A review of nanobody designs against Poly(A)+ RNA export protein

Target, Poly(A)+ RNA export protein: MDVAYPLLVVGTADRQVLVYDLNNPTAVFRTIASPLKWQTRVVSCFPTGKGFGMGSIEGRVAMQYVDEKEASNNFSFRCHRQDQGLSKNNTHIFPVNDISFHPVYGTFSTAGGDGVISFWDGDSKTRLKSLDAAGGPISCTAFNKNGSLFAYAVSYEWSKGHTGMTANHPNKIMLHQTKDEEVKRRPRK

Starting nanobody, numbered sequentially like the target: QVQLVESGGGLAKPGGSLRLSCVATGTFYSINTMGWYRQAPGKDRELVAEITSGGSANYADSVKGRFTISRDDAKNAVYLQMSDLKSEDTAVYYCNIIDSRFRRKRPIDLDYWGQGTRVTVSS

Modelled complex:
Amino acid sequence: MDVAYPLLVVGTADRQVLVYDLNNPTAVFRTIASPLKWQTRVVSCFPTGKGFGMGSIEGRVAMQYVDEKEASNNFSFRCHRQDQGLSKNNTHIFPVNDISFHPVYGTFSTAGGDGVISFWDGDSKTRLKSLDAAGGPISCTAFNKNGSLFAYAVSYEWSKGHTGMTANHPNKIMLHQTKDEEVKRRPRK
Amino acid sequence: QVQLVESGGGLAKPGGSLRLSCVATGTFYSINTMGWYRQAPGKDRELVAEITSGGSANYADSVKGRFTISRDDAKNAVYLQMSDLKSEDTAVYYCNIIDSRFRRKRPIDLDYWGQGTRVTVSS
């Protein structure tokens, strides 16, 4: 679930999204069929409170507006996939583990199980930037209050040594100083 | 506004045939991949078949040799010829299109879905 007052959004196991207006929190304001066809991993509210982003285990993201008058602005896309060459049977698909909105520009990040963070502009429907892959899956992300810093948690995976060993993989917190070119909206064209 | 409209679903007997069609309307950048997915009650959605703009097709193991995917780029259409239908093929079938946008080396793979067409195979 996520909140951006007065919007509260809750993803359900039944592939529905419950939308609450926190000015009247005792009743569901709207129930929306999830636009994602696989298990939802993350739900994140727009900073405007007018909608939300969703990420799935199947490397898909959907951007949804609550008001039906804005539904023409809804879209979805694929991300966090690694093509393995000559055959698409070799494509690895990673979950979208987190979505974070830039607090000033309203652009957003996606963080994947592939260790990649990408920044996107939802208005122009373009990828702004991808950071070099970290050494393990990204589990969560956040911008600071003015959007100048971007924090992300990396799960370090240990694959050396013995049979089937599960190593302790503590998260590393990485800090990235954002550049305007990475997070600022692009002209629509 | 992109719309995908599936047709051709319905009731079939085991061993029968159906042909699914999906026509996409709207503004596209470059349609890369067209495909069919299915979802049976209580199960996850699964890929059935997909076909690239270059004509390369990929099939789920459960349908290989029985189903054939094809596309018509002039109509923005994708088809699924289903033969030798089995009760396990009963599901809602969904059309999927990936429209790839490249802008100053800034790719995005836009993901579009139809509303689904029901296929029921019963003895």

Every structure and binding effect described here was predicted by computation, and none was measured.

The first candidate added N58L, I98Y and I108R to the starting nanobody, and computed binding went down sharply. No reliable pose emerged. I108 in CDR3 had nestled against target F77, W120 and K125, a partly aromatic, partly basic patch that probably suited arginine poorly.

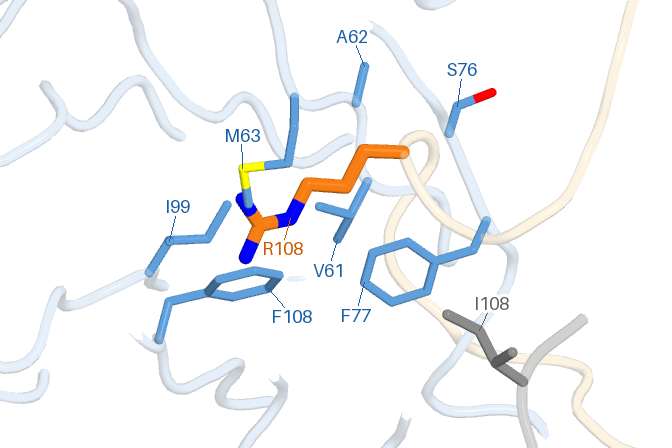
I108R overlaid on the earlier pose near target S76 and F77, with the old side chain gray, the new one orange and target residues blue. Here and below, any dashes link polar atoms that lie close in one sampled model; the text goes by what most predictions agree on, which may be fewer bonds.

With T33R, R101P and P107D, the nanobody was a poorer predicted binder. R33 in CDR1 brought positive charge close to target R78. In CDR3, proline lost R101's hydrogen bond to the target S124 backbone, and aspartate gave up P107's contact with target R127. A new salt bridge from D109 to target R78 evidently did not compensate.

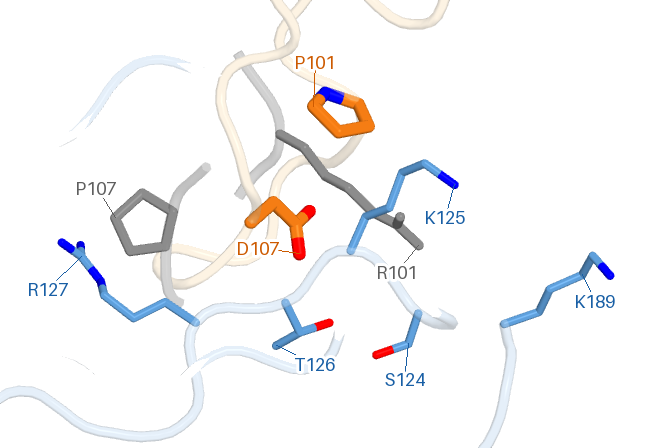
R101P and P107D beside target S124, K125, T126 and R127.

I51Y, P107W and L110Y together lowered computed binding steeply and left the pose uncertain. P107 had rested on target R127, L110 had grazed target F75 to F77, and I51 had no steady contact. The larger rings may have crowded the interface or reshaped the loops.

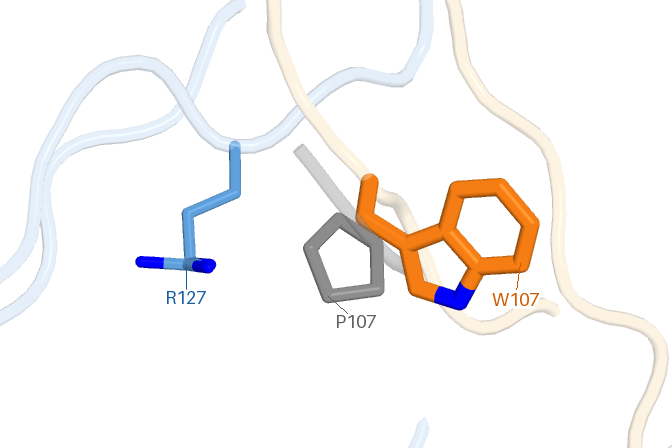
P107W overlaid on the earlier pose beside target R127.

T33Q, S56R and N58L gave a better predicted binder, which became the working design. In CDR2, L58 settled against target N89, which asparagine had only brushed, while Q33 and R56 made marginal contacts. Elsewhere, R103 gained a hydrogen bond to target T126 and L110 met target K125. No single mutation could be credited.

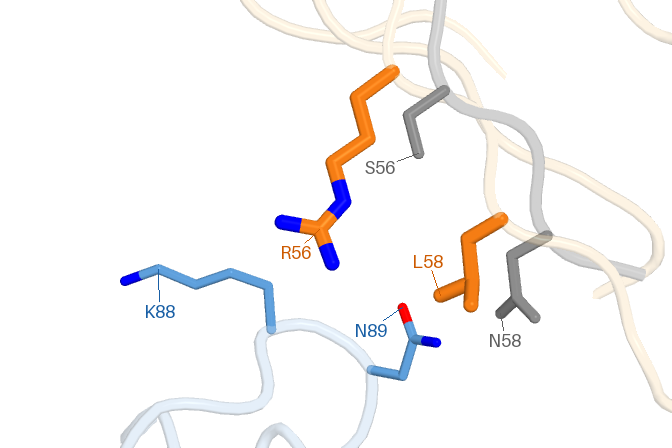
S56R and N58L near target K88 and N89.

Computed binding fell a long way with N96S, I98Y and R103Q, all in CDR3, and no dependable pose was found. R103 had hydrogen-bonded to target T126 and the P187 backbone, a reach that glutamine might not match. I98 had lain against target R78, where tyrosine may have been too bulky.

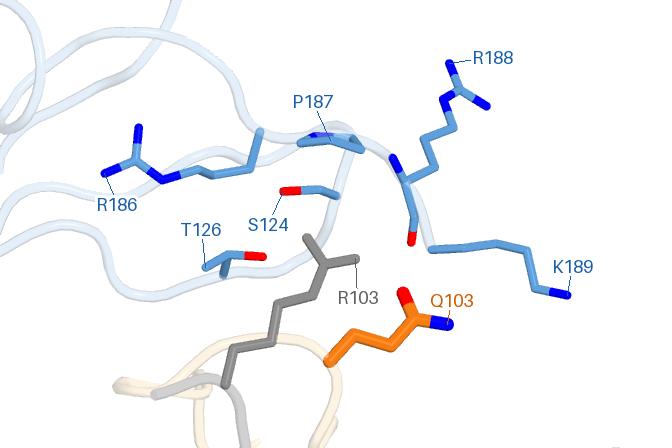
R103Q overlaid on the earlier pose near target T126, P187 and K189.

The candidate carrying R56P, L58F and R101Y was a much poorer predicted binder. F58 still touched target N89, but P56 had no steady partner, and Y101 lost arginine's hydrogen bonds to the backbone of target S124 and R188. The pose shifted, breaking the salt bridge between framework D44 and target R15.

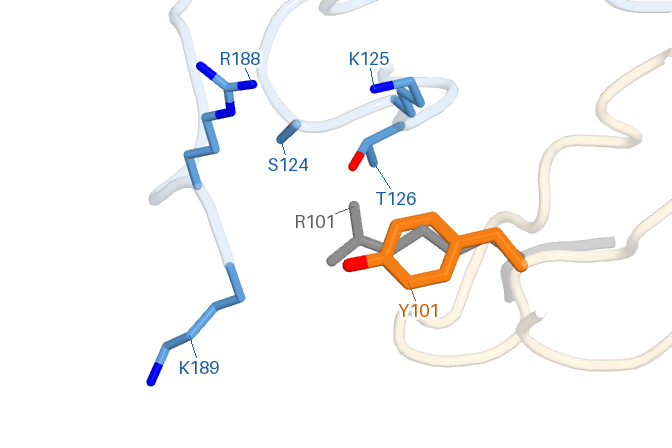
R101Y near target S124, R188 and K189.

Q33I, S53R and D111E raised computed binding and were carried into the working design. In CDR3, D111 had formed a salt bridge with target R60. The longer glutamate kept it and also reached target R78, which gained hydrogen bonds from binder Y37 and N96. Since I33 only skimmed the target and R53 had no steady contact, E111 was the likeliest contributor, though it was not tested alone.

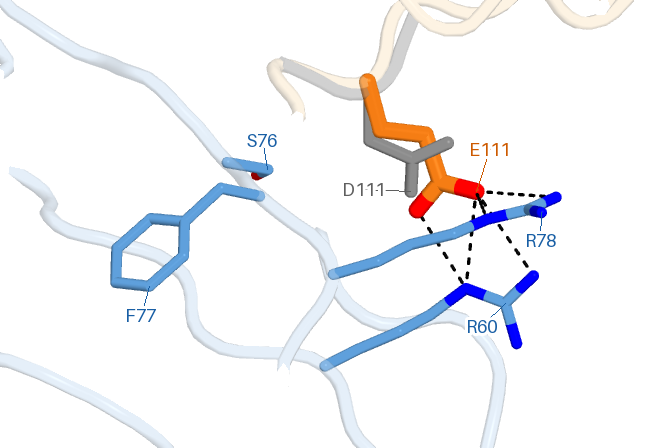
D111E beside target R60, S76, F77 and R78.

Y29E, E50Q and N96Y made a far poorer predicted binder. Neutral glutamine lost the salt bridge from E50 in CDR2 to target R78. Y96 leaned on that arginine where asparagine had hydrogen-bonded, and Y37's bond to it also vanished. Position 29 had no steady contact either way, so the loss of polar partners around target R78 was the plausible cause.

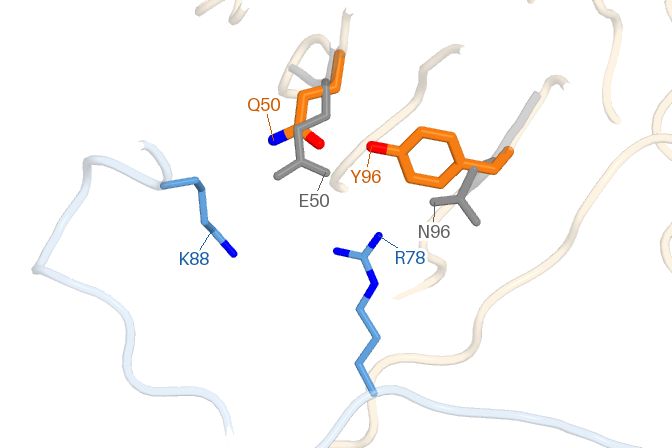
N96Y and E50Q near target R78 and K88.

Under R56D, R103Y and L110Q, computed binding dropped heavily, with no trustworthy pose. R56 had lacked a steady contact, but the other mutations replaced the arginine bonded to target T126 and P187 and the leucine lying along target K125. Either could have loosened CDR3.

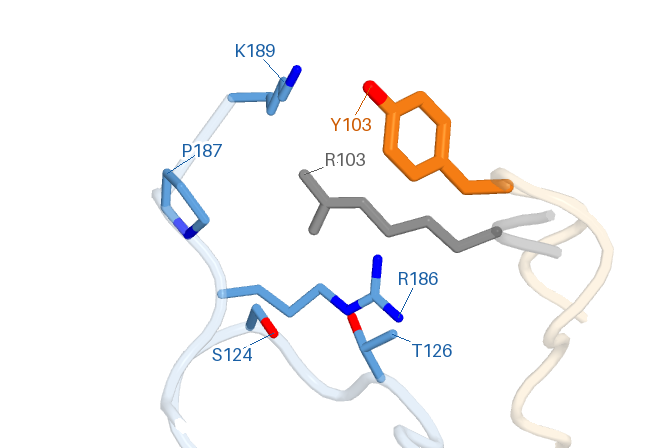
R103Y near target T126, P187 and K189.

P107I, D109N and L110I also yielded a much poorer predicted binder that could not be placed reliably. D109 had paired backbone to backbone with target R78, a bond asparagine could in principle keep. Losing the acid on this basic surface may have mattered, as might changing the shapes that had fitted target R127 and K125.

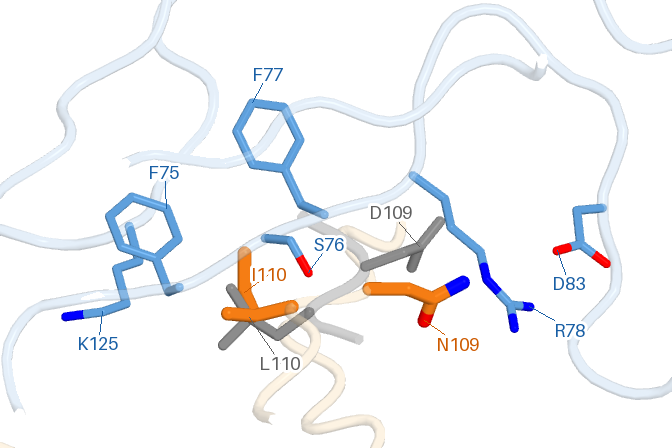
L110I and D109N near target F77, R78 and K125.

Combining E50N, R106T and E111K sent computed binding far down and left the pose unresolved. The mutations removed E50's salt bridge to target R78 and put a positive charge where E111 had bridged target R60 and R78, probably turning attraction into repulsion. R106 had lain along target R127 and L128.

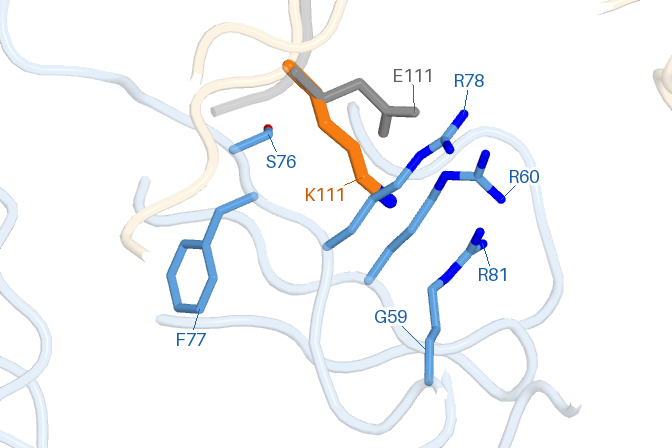
E111K overlaid on the earlier pose near target R60 and R78.

Y29G, I108T and D109S produced a far poorer predicted binder, again without a credible pose. Threonine offered less nonpolar surface than I108 had presented to target F77 and W120, and serine removed the acid beside target R78. Both were plausible costs, whereas Y29 had no steady contact to lose.

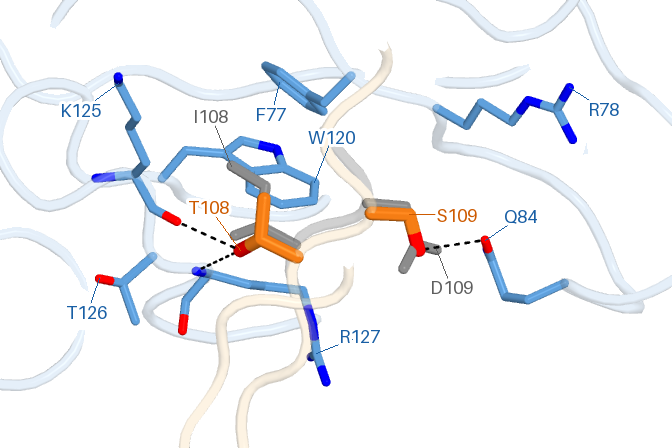
I108T and D109S near target F77, R78, W120 and K125.

Computed binding went down with L58I, I98L and R106S. Position 58 stayed clear of the target, and L98 still met target R78. S106 traded arginine's contact along target R127 and L128 for a hydrogen bond to the R127 backbone. Nearby, R103 lost its hold on target T126 and P187, which might explain the decline.

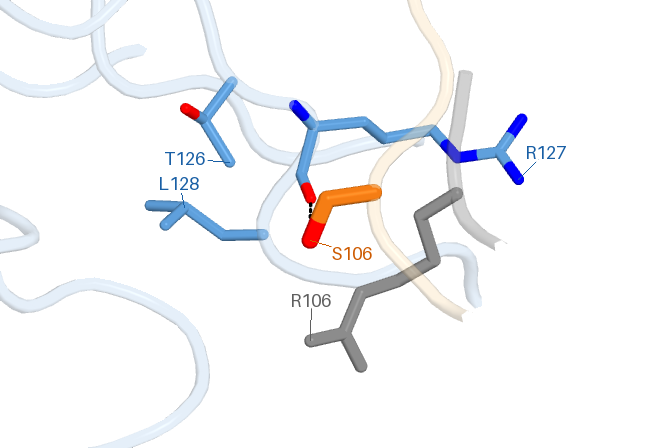
R106S beside target T126, R127 and L128.

R101Y, R103H and I108F made the nanobody a much poorer predicted binder. Y101 hydrogen-bonded to target K189 instead of S124, and H103 touched target T126 without arginine's hydrogen bonds. F108 kept isoleucine's partners and added target F75 and T126, but the broader contact apparently did not offset the other changes.

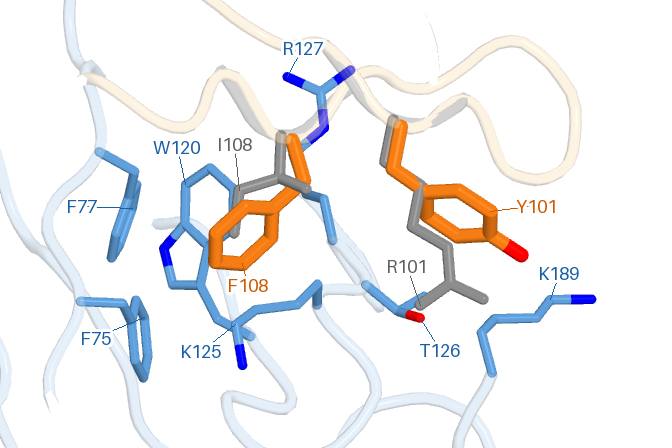
I108F and R101Y near target F75, F77, W120 and K189.

For L58F, N96L and L110F, the fall in computed binding was large. F58 found no steady partner, and F110 extended leucine's contact with target K125 to F75 and F77. Nonpolar L96, however, could not keep asparagine's hydrogen bond to target R78, and Y37's bond went too, again suggesting that this arginine needed polar neighbors.

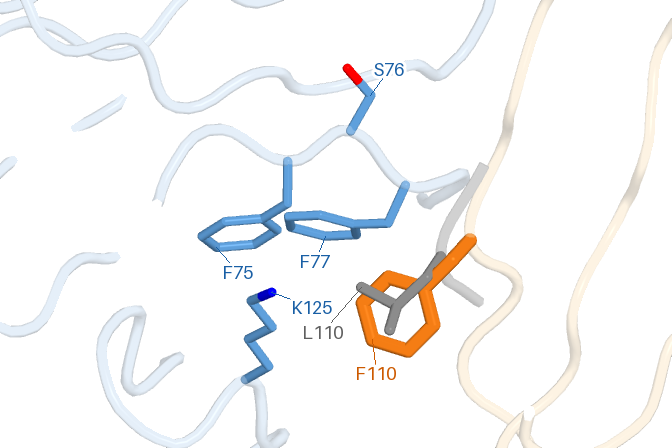
L110F near target F75, F77 and K125.

With L58E, I98V and F102Y, computed binding went up, and the candidate became the working design. L58 had by then lost steady contact, whereas E58 lay against target K88, whose charge plausibly suited an acid. The smaller V98 still met target R78, Y102 stayed off the target, and framework L47 gained contact with target S87. The individual contributions were not separated.

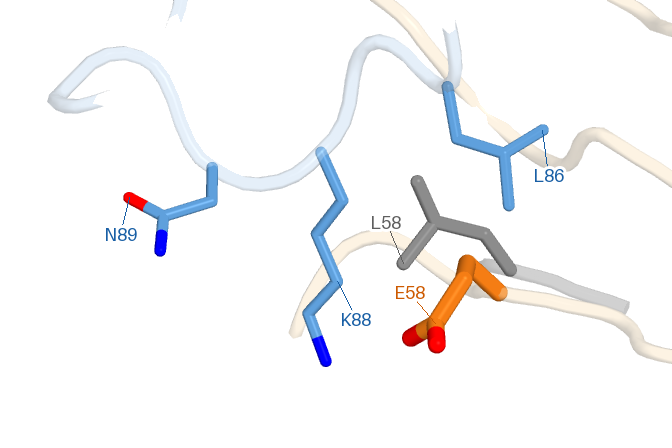
L58E near target L86, K88 and N89.

That design was the best overall, a far better predicted binder than the start, with a confidently modelled interface. It carried T33I, S53R, S56R, N58E, I98V, F102Y and D111E.

Final nanobody: QVQLVESGGGLAKPGGSLRLSCVATGTFYSINIMGWYRQAPGKDRELVAEITRGGRAEYADSVKGRFTISRDDAKNAVYLQMSDLKSEDTAVYYCNIVDSRYRRKRPIDLEYWGQGTRVTVSS

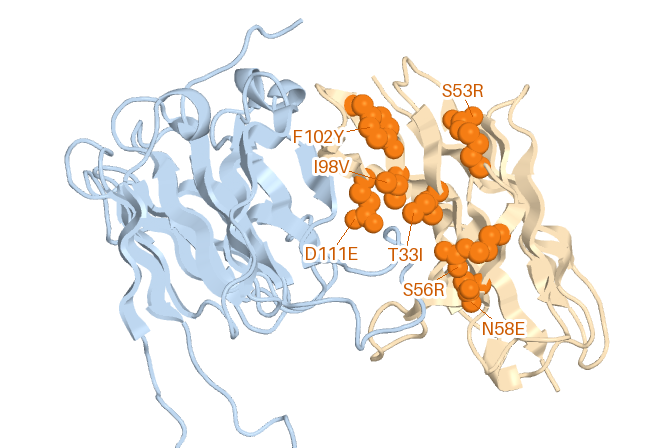
The final complex, with the target pale blue, the binder pale orange and side chains that differ from the start as orange spheres.

The predictions favored acidic and polar partners for this target's basic residues. Target R78 was central, taking salt bridges from binder E50 and E111, hydrogen bonds from Y37 and N96, and backbone pairing from D109. E111 also bridged target R60 and paired with the S76 backbone. At the edges, binder D44 bridged target R15, and D61 and E58 met target K88.

They also favored modest aliphatic side chains: I108 against target F77 and W120, L110 along target K125, valine or isoleucine at 98 beside target R78, and I33 against target L86. Framework Y37, R45 and W113 covered target W38. Arginine was preferred at binder 101, 103 and 106, where it hydrogen-bonded to target backbone along S124 to L128 and the C-terminal tail.

Because mutations always came in groups, the cautions are inferences. The predictions argued against removing acids or adding positive charge near target R60 and R78, replacing binder N96, P107 or those CDR3 arginines, and putting aromatic rings at 98, 108 or 110, even where they touched more of the target.